# Designing a minibinder against a Brevundimonas anti-anti-sigma factor

Target, the anti-anti-sigma regulatory factor from Brevundimonas: MTKRVLIDAALVVKNVVVLRQAILDAFEEDDTISLDLADEQPVDLCGLQLIESARRQARAVGKTLVLERPATEFRPVLDAAGFLTDATADDLQFWLHQGPAQ

Starting binder, a helical protein of 77 residues: SLDDFLGVGLIVILAIIEGKDPKEAVEEYFKDEDEEVKEEVKEALNWYLGLFSKEVMKSLKKAYSKEDVEEIKKILN

Predicted starting complex, target first:
């Protein structure tokens, strides 16, 4: 089963602690977590680091983190922070849903 | 862990803003951790250092206010 988590707060440093806890709480409920990142919310590098950190934690414990929708609104920040430079196919699928679906 | 990977990133951001060596700052913060954590920290540090171009580093000093820096410090303590 997949737990959908609505993130309707800005993905910025001031919200990192609360958002971190929401993600960790969701992992206690299910093995697959889908983050629904609300439109028009600000994002900064700390927010993107939180998501990447959660993605890596999921892999480490045998769970899966996905984004409900492609992070197209975040593309300028992803590019500026270097997340898309030399990105693997898995990275492009995770952030932008680019590539063949399985 | 999430906390270790996130913590490394925040320390790197803070070090860049304060004009310090990110590698030294990370190593000092995690110096008393066990080998499993230090391995994670080393992997995360290498990832972050490969990520941040000189343009990103310049942007960090302009992107984060003094209040944001204090919030980062709260998270790390």
């Amino acid at each position: 089963m997949t737990k959908r988590v609505l993130i309707d707060a800005a993905l910025v440093v001031k919200n990192v602690v609360v958002l971190r806890q929401a993600i960790l709480d969701a992992f206690e409920e299910d093995d697959t977590i889908s983050l629904d990142l609300a439109d028009e919310q600000p994002v900064d590098l700390c927010g993107l680091q939180l998501i990447e950190s959660a993605r890596r934690q999921a892999r480490a414990v045998g769970k899966t983190l996905v984004l409900e929708r492609p992070a197209t609104e975040f593309r300028p920040v992803l590019d500026a922070a270097g997340f898309l430079t030399d990105a693997t196919a898995d990275d492009l699928q995770f952030w932008l849903h680019q590539g063949p679906a399985q | 862990s999430l906390d270790d990977f996130l913590g490394v990133g925040l320390i790197v951001i803070l070090a860049i803003i304060e004009g310090k060596d990110p590698k030294e700052a990370v190593e000092e913060y995690f110096k008393d951790e066990d080998e499993e954590v230090k391995e994670e920290v080393k992997e995360a540090l290498n990832w972050y250092l490969g990520l941040f171009s000189k343009e990103v580093m310049k942007s960090l000093k302009k992107a984060y206010s003094k209040e944001d820096v204090e919030e980062i410090k709260k998270i790390l303590n």

The target site is mostly helical, spanning Val13 to Leu24, Leu45 to Ala60 and Val77 to Ala81, with loops supplying Asp44 and the stretch from Gly82 to Asp86. The binder faces it with helices 1, 3, 4 and 5 and adjoining loops.

All structures and effects on binding described here are computed, not measured. Each step is compared with the working design, the best so far.

## Step 1: L6G, D68L and E71I

Problem: What do L6G, D68L and E71I do to the starting binder?

Solution: The variant ranks far worse and is dropped. No reliable complex is predicted. Originally, binder Leu6 lies against target Gln49 and Leu50, while binder Asp68 and Glu71 meet target Val13. Glycine removes a hydrophobic side chain and may loosen helix 1, but the substitutions cannot be judged separately.

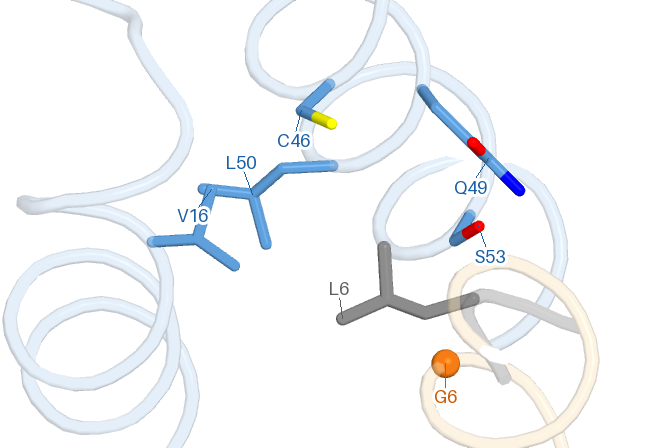
L6G, with the old side chain gray, the new one orange, and target residues including Gln49, Leu50 and Ser53 blue. These views use one predicted model apiece and draw its polar contacts as dashes; a bond that most other predictions lack is treated as absent in the text.

## Step 2: L51V

Problem: How does L51V, in helix 3, affect the design?

Solution: It ranks better and becomes the working design. Valine keeps leucine's contacts with target Gly82 and Phe83 but gives up Ala81. Binder Ser53 gains hydrogen bonds to the backbone of target Ala80 and Ala81, suggesting that the shorter side chain lets the two chains settle closer.

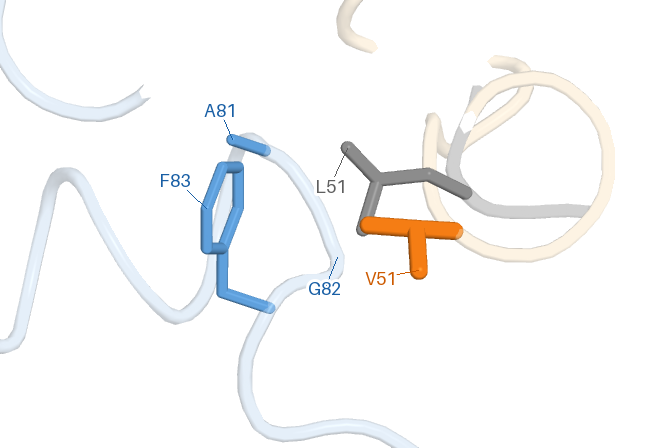
L51V beside target Ala81, Gly82 and Phe83.

## Step 3: S53Y, Y64R and E71V

Problem: How does the binder fare with S53Y, Y64R and E71V?

Solution: It ranks worse, so the working design stands. Binder Tyr53 loses serine's hydrogen bonds. Binder Arg64 holds no lasting contact, whereas tyrosine hydrogen-bonded to target Asp44 and the backbone of Leu45 and Cys46. Binder Val71 still touches target Val13 and Lys14, making the lost hydrogen bonds the likelier cause.

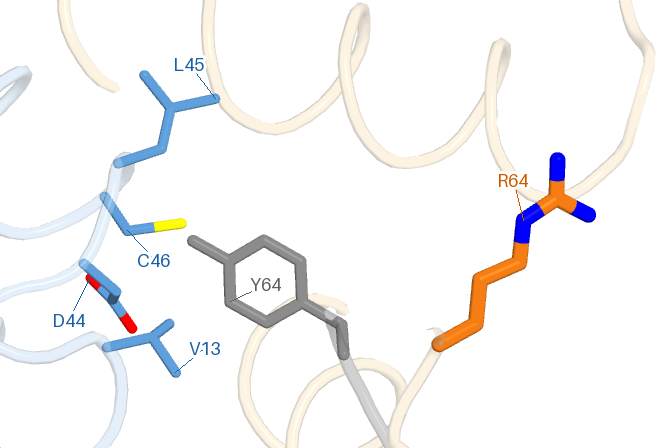
Y64R near target Asp44, Leu45 and Cys46.

## Step 4: F5M

Problem: What follows from F5M in helix 1?

Solution: A worse ranking follows, and phenylalanine stays. Its ring spans target Glu52, Ser53 and Arg56, while methionine reaches only Ser53. Binder Ser53 also loses its hydrogen bonds to the target backbone. Gains elsewhere along helix 1 apparently fail to compensate.

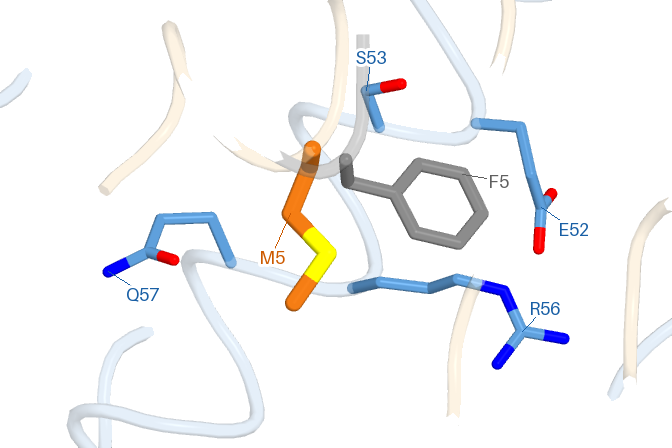
F5M with target Glu52, Ser53, Arg56 and Gln57.

## Step 5: F5K, W47M and E71D

Problem: What is the combined effect of F5K, W47M and E71D?

Solution: The design ranks better, and all three carry forward. Binder Lys5 leaves target Glu52 but lies along Ser53 and Arg56 and hydrogen-bonds to Gln57. A long chain with a polar tip plausibly suits this polar surface. Binder Met47 keeps target Glu52 and Arg56 but loses Phe83, and binder Asp71 keeps target Val13. No single substitution can be credited.

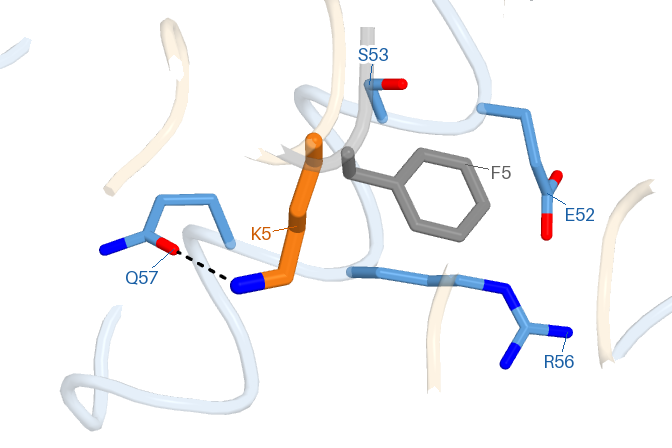
F5K with target Glu52, Ser53, Arg56 and Gln57.

## Step 6: V12T, E55A and Y64Q

Problem: Where do V12T, E55A and Y64Q leave the design?

Solution: They rank far worse and are set aside. Binder position 12 has no stable target contact before or after, and binder Ala55 only grazes target Ala80. Binder Gln64 loses tyrosine's hold on target Asp44, Leu45 and Cys46. Binder Tyr48 and Ser53 also shed hydrogen bonds, suggesting a wider shift.

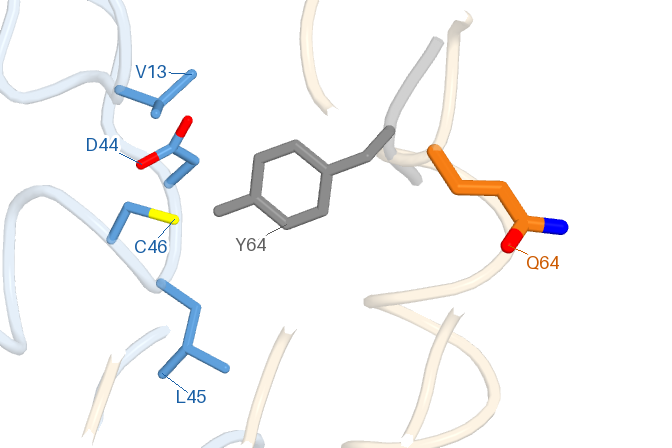
Y64Q near target Val13, Asp44, Leu45 and Cys46.

## Step 7: K5E, Y48F and F52Y

Problem: How do K5E, Y48F and F52Y compare with the working design?

Solution: This variant ranks far worse and is discarded. Binder Glu5 trades the hydrogen bond to target Gln57 for a salt bridge with Arg56, and binder Tyr52 adds a hydrogen bond to target Gln49. However, binder Phe48 lacks the hydroxyl that bonded to target Gln49 and Ser53, a loss that may outweigh both additions.

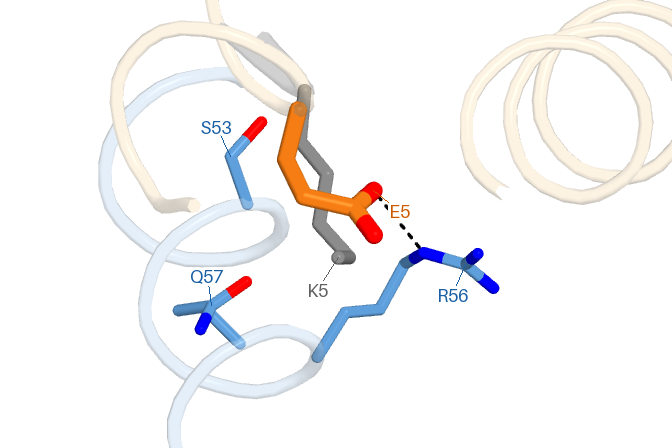
K5E beside target Ser53, Arg56 and Gln57.

## Step 8: Y64Q

Problem: What does Y64Q do on its own?

Solution: Alone it ranks worse, and tyrosine remains. Glutamine only brushes target Asp44 and Leu45, making none of tyrosine's hydrogen bonds, and binder Asp68 sits near the like-charged target Asp44. The shorter side chain seems to reach its partners poorly in this arrangement.

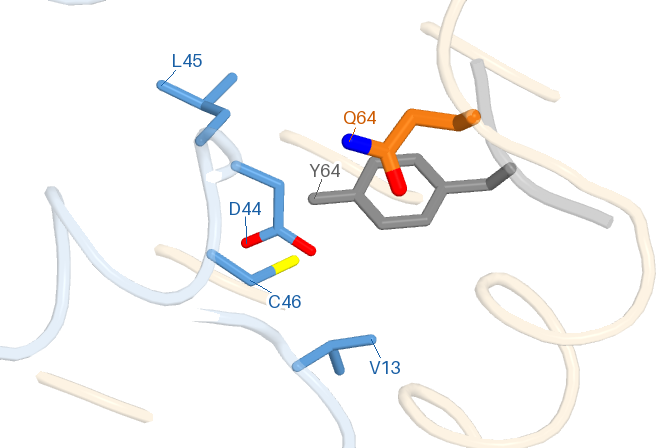
Y64Q alone, with target Asp44, Leu45 and Cys46.

## Step 9: E55A, V56T and Y64Q

Problem: What happens when E55A and V56T accompany Y64Q?

Solution: The combination ranks far better and becomes the working design. Binder Gln64 now hydrogen-bonds to target Asp44 and the backbone of Leu45 and Cys46, as tyrosine did. Binder Ala55 touches target Ala81, which Glu55 did not, while Thr56 gives up valine's contact there. Binder Phe52 moves from target Leu45 and Phe83 to Ala81, and binder Lys54 bonds to the backbone of target Thr85.

Step 6 shares two of these substitutions but has V12T in place of V56T. Position 56 may therefore help reseat the binder so that glutamine fits, though it is never tested alone.

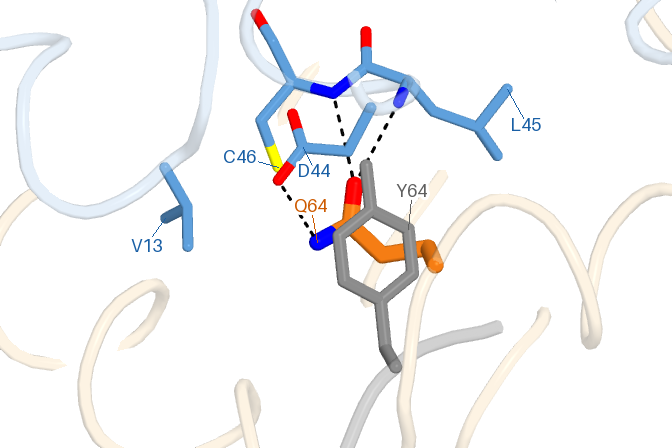
Y64Q with target Asp44, Leu45 and Cys46, the old binder laid onto the new pose.

## Step 10: L2K, A63F and Q64M

Problem: What comes of L2K, A63F and Q64M?

Solution: The result ranks far worse, lacks a trustworthy predicted complex and is not kept. In the working design, binder Leu2 nestles among target Leu24, Ser53, Ala54 and Gln57, and binder Ala63 meets target Leu45. Charge at 2, bulk at 63 or the loss of glutamine's hydrogen-bonding amide at 64 could each be responsible.

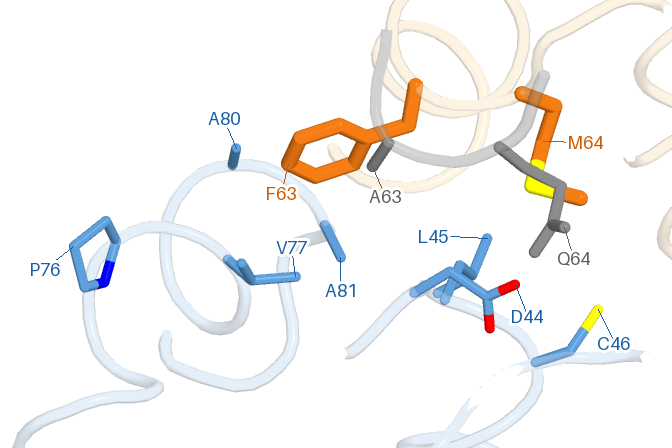
Q64M and A63F near target Asp44, Leu45, Cys46 and Val77.

## Step 11: S1L, M47Y and Y48V

Problem: How does the design respond to S1L, M47Y and Y48V?

Solution: It ranks far worse, leaving the working design unchanged. Binder Leu1 reaches target Leu24, Phe27 and Gln57, where serine only skimmed Gln57, and binder Tyr47 adds a hydrogen bond to target Glu52. Yet binder Val48 scarcely reaches target Gln49, and binder Leu2 loses target Ser53 and Gln57. The added contacts apparently cannot replace these and Tyr48's hydrogen bonds.

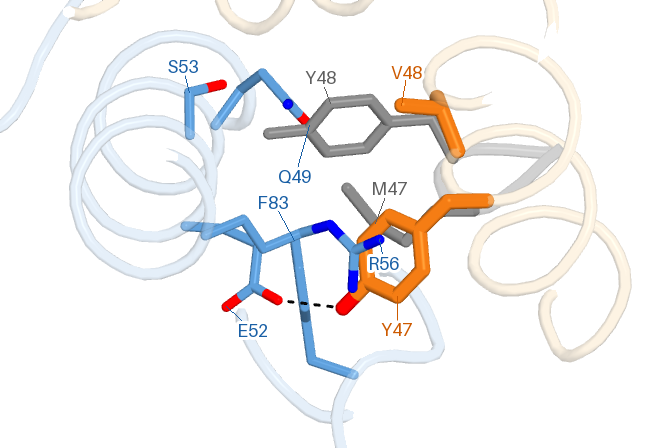
Y48V and M47Y with target Gln49, Glu52, Ser53 and Arg56.

## Step 12: Y48S, V51Q and D71E

Problem: What do Y48S, V51Q and D71E bring?

Solution: They bring a worse ranking and are not adopted. Binder Ser48 has a hydroxyl but is probably too short to reproduce tyrosine's hydrogen bonds. Binder Gln51 keeps valine's contact with target Phe83 and bonds to the Gly82 backbone. Binder Glu71 still touches target Lys14, but without aspartate's salt bridge.

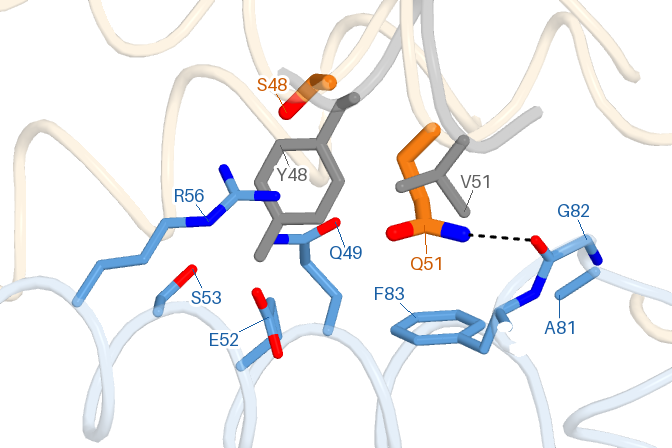
Y48S and V51Q with target Gln49, Ser53, Gly82 and Phe83.

## Step 13: L6M

Problem: What is the effect of L6M?

Solution: Methionine ranks far worse, with no dependable complex predicted, so leucine stays. Binder Leu6 fits among target Val16, Arg20 and Leu50. Both side chains are hydrophobic, which suggests that leucine's branched shape matters, although no new contacts are available to confirm it.

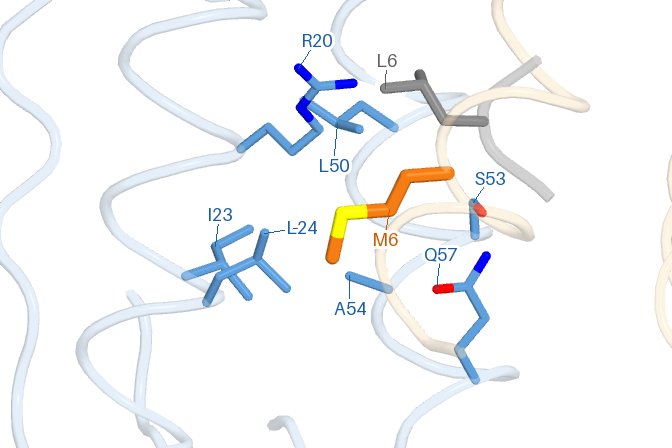
L6M with target Arg20, Leu24, Leu50 and Ser53.

## Step 14: K54T, A63Y and Q64R

Problem: Where does a variant with K54T, A63Y and Q64R rank?

Solution: It ranks far worse and is left behind. Binder Thr54 loses target Thr85, and binder Tyr63 loses alanine's contact with target Leu45. Binder Arg64 forms a salt bridge with target Asp44 but gives up the backbone of Leu45 and Cys46. Charge pairing seems insufficient to offset these losses.

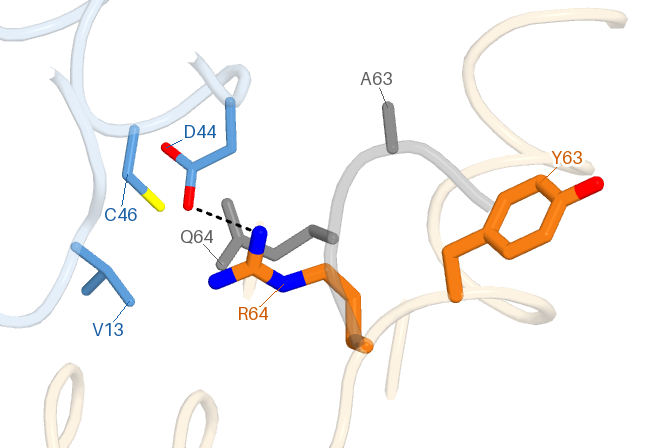
Q64R and A63Y near target Val13, Asp44 and Cys46, the old binder laid onto the new pose.

## Step 15: G9S

Problem: What changes with G9S in helix 1?

Solution: The variant ranks far worse, yields no credible complex and is dropped. Binder Gly9 makes only glancing contact with target Gln49. There may be no room for even a small side chain here, though that light contact does not establish the cause.

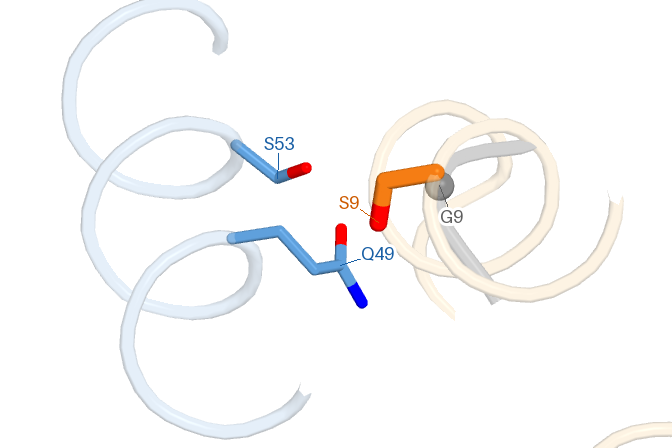
G9S near target Gln49 and Ser53, the variant laid onto the earlier design's pose.

## Step 16: L2Y, K5Y and Y48H

Problem: How do L2Y, K5Y and Y48H perform together?

Solution: Together they rank far worse, and the working design holds. Binder Tyr2 keeps target Leu24 and gains Arg20 but leaves Ser53, Ala54 and Gln57. Binder Tyr5 loses the hydrogen bond to target Gln57, and binder His48 touches target Gln49 without hydrogen bonding. These rings appear to fit the central target helix less well.

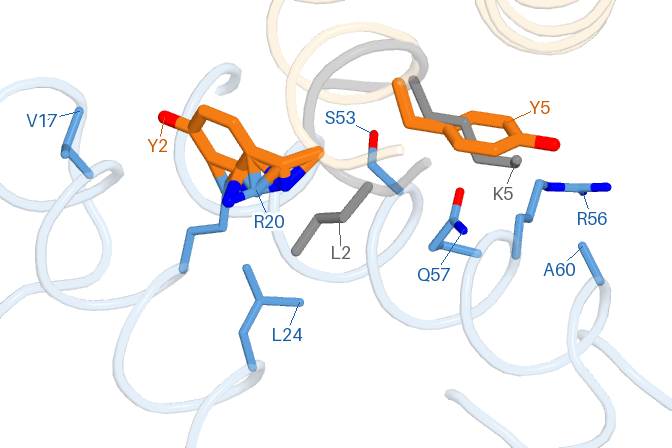
L2Y and K5Y with target Arg20, Leu24, Ser53 and Gln57.

## Step 17: F52Y, K54R and A55Y

Problem: What results from F52Y, K54R and A55Y?

Solution: The ranking is far worse, and none is retained. Binder Tyr52 keeps target Ala81 and adds Leu45, but binder Arg54 loses target Thr85, and binder Tyr55 leaves target Ala81 to graze Ala80. The extra bulk may displace the binder, whose Leu60 also loses target Ala81.

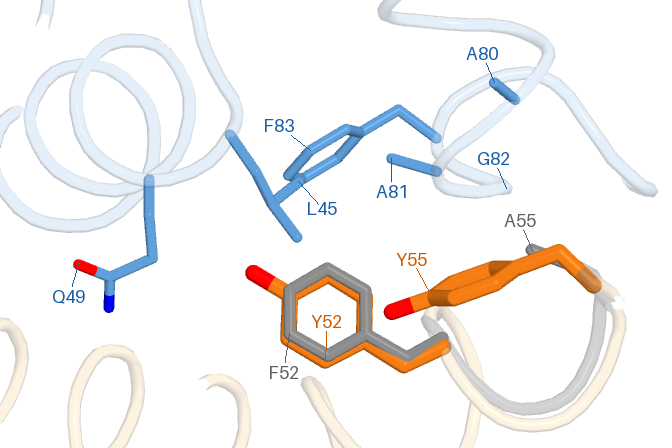
F52Y and A55Y near target Leu45, Ala80 and Ala81.

## The final design

The best design comes from step 9 and carries F5K, W47M, L51V, E55A, V56T, Y64Q and E71D. It ranks far better than the start, with a confidently predicted interface.

Final sequence: SLDDKLGVGLIVILAIIEGKDPKEAVEEYFKDEDEEVKEEVKEALNMYLGVFSKATMKSLKKAQSKEDVEDIKKILN

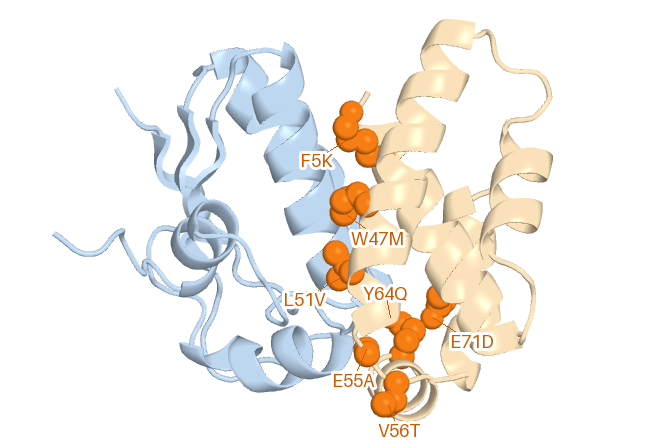
The final complex, with the target pale blue, the binder pale orange and side chains that differ from the start as orange spheres.

## What this target wants from a binder

In helix 1, the predictions favor leucines at 2 and 6 against the target surface around Val16, Leu24, Leu50 and Ala54, glycine at 9, and a lysine at 5 that reaches target Gln57. Single substitutions give the clearest warnings: avoid methionine at 6 and serine at 9.

In helix 3, they favor Tyr48, whose long reach and hydroxyl serve target Gln49 and Ser53. Every variant replacing it ranks worse, though each has other changes too. Compact Val51 suits target Gly82 and Phe83, while binder Lys54 reaches target Thr85. Small alanines at 55 and 63 sit against target Ala81 and Leu45, and variants with rings there fare poorly.

Binder position 64 does best with a neutral side chain that hydrogen-bonds to target Asp44 and the adjoining backbone: tyrosine, or glutamine when accompanied by Ala55 and Thr56. Binder Asp3 and Asp71 pair with target Arg20 and Lys14. Overall, the predictions favor close fit and preserved hydrogen bonds over added bulk or a new salt bridge gained at their expense.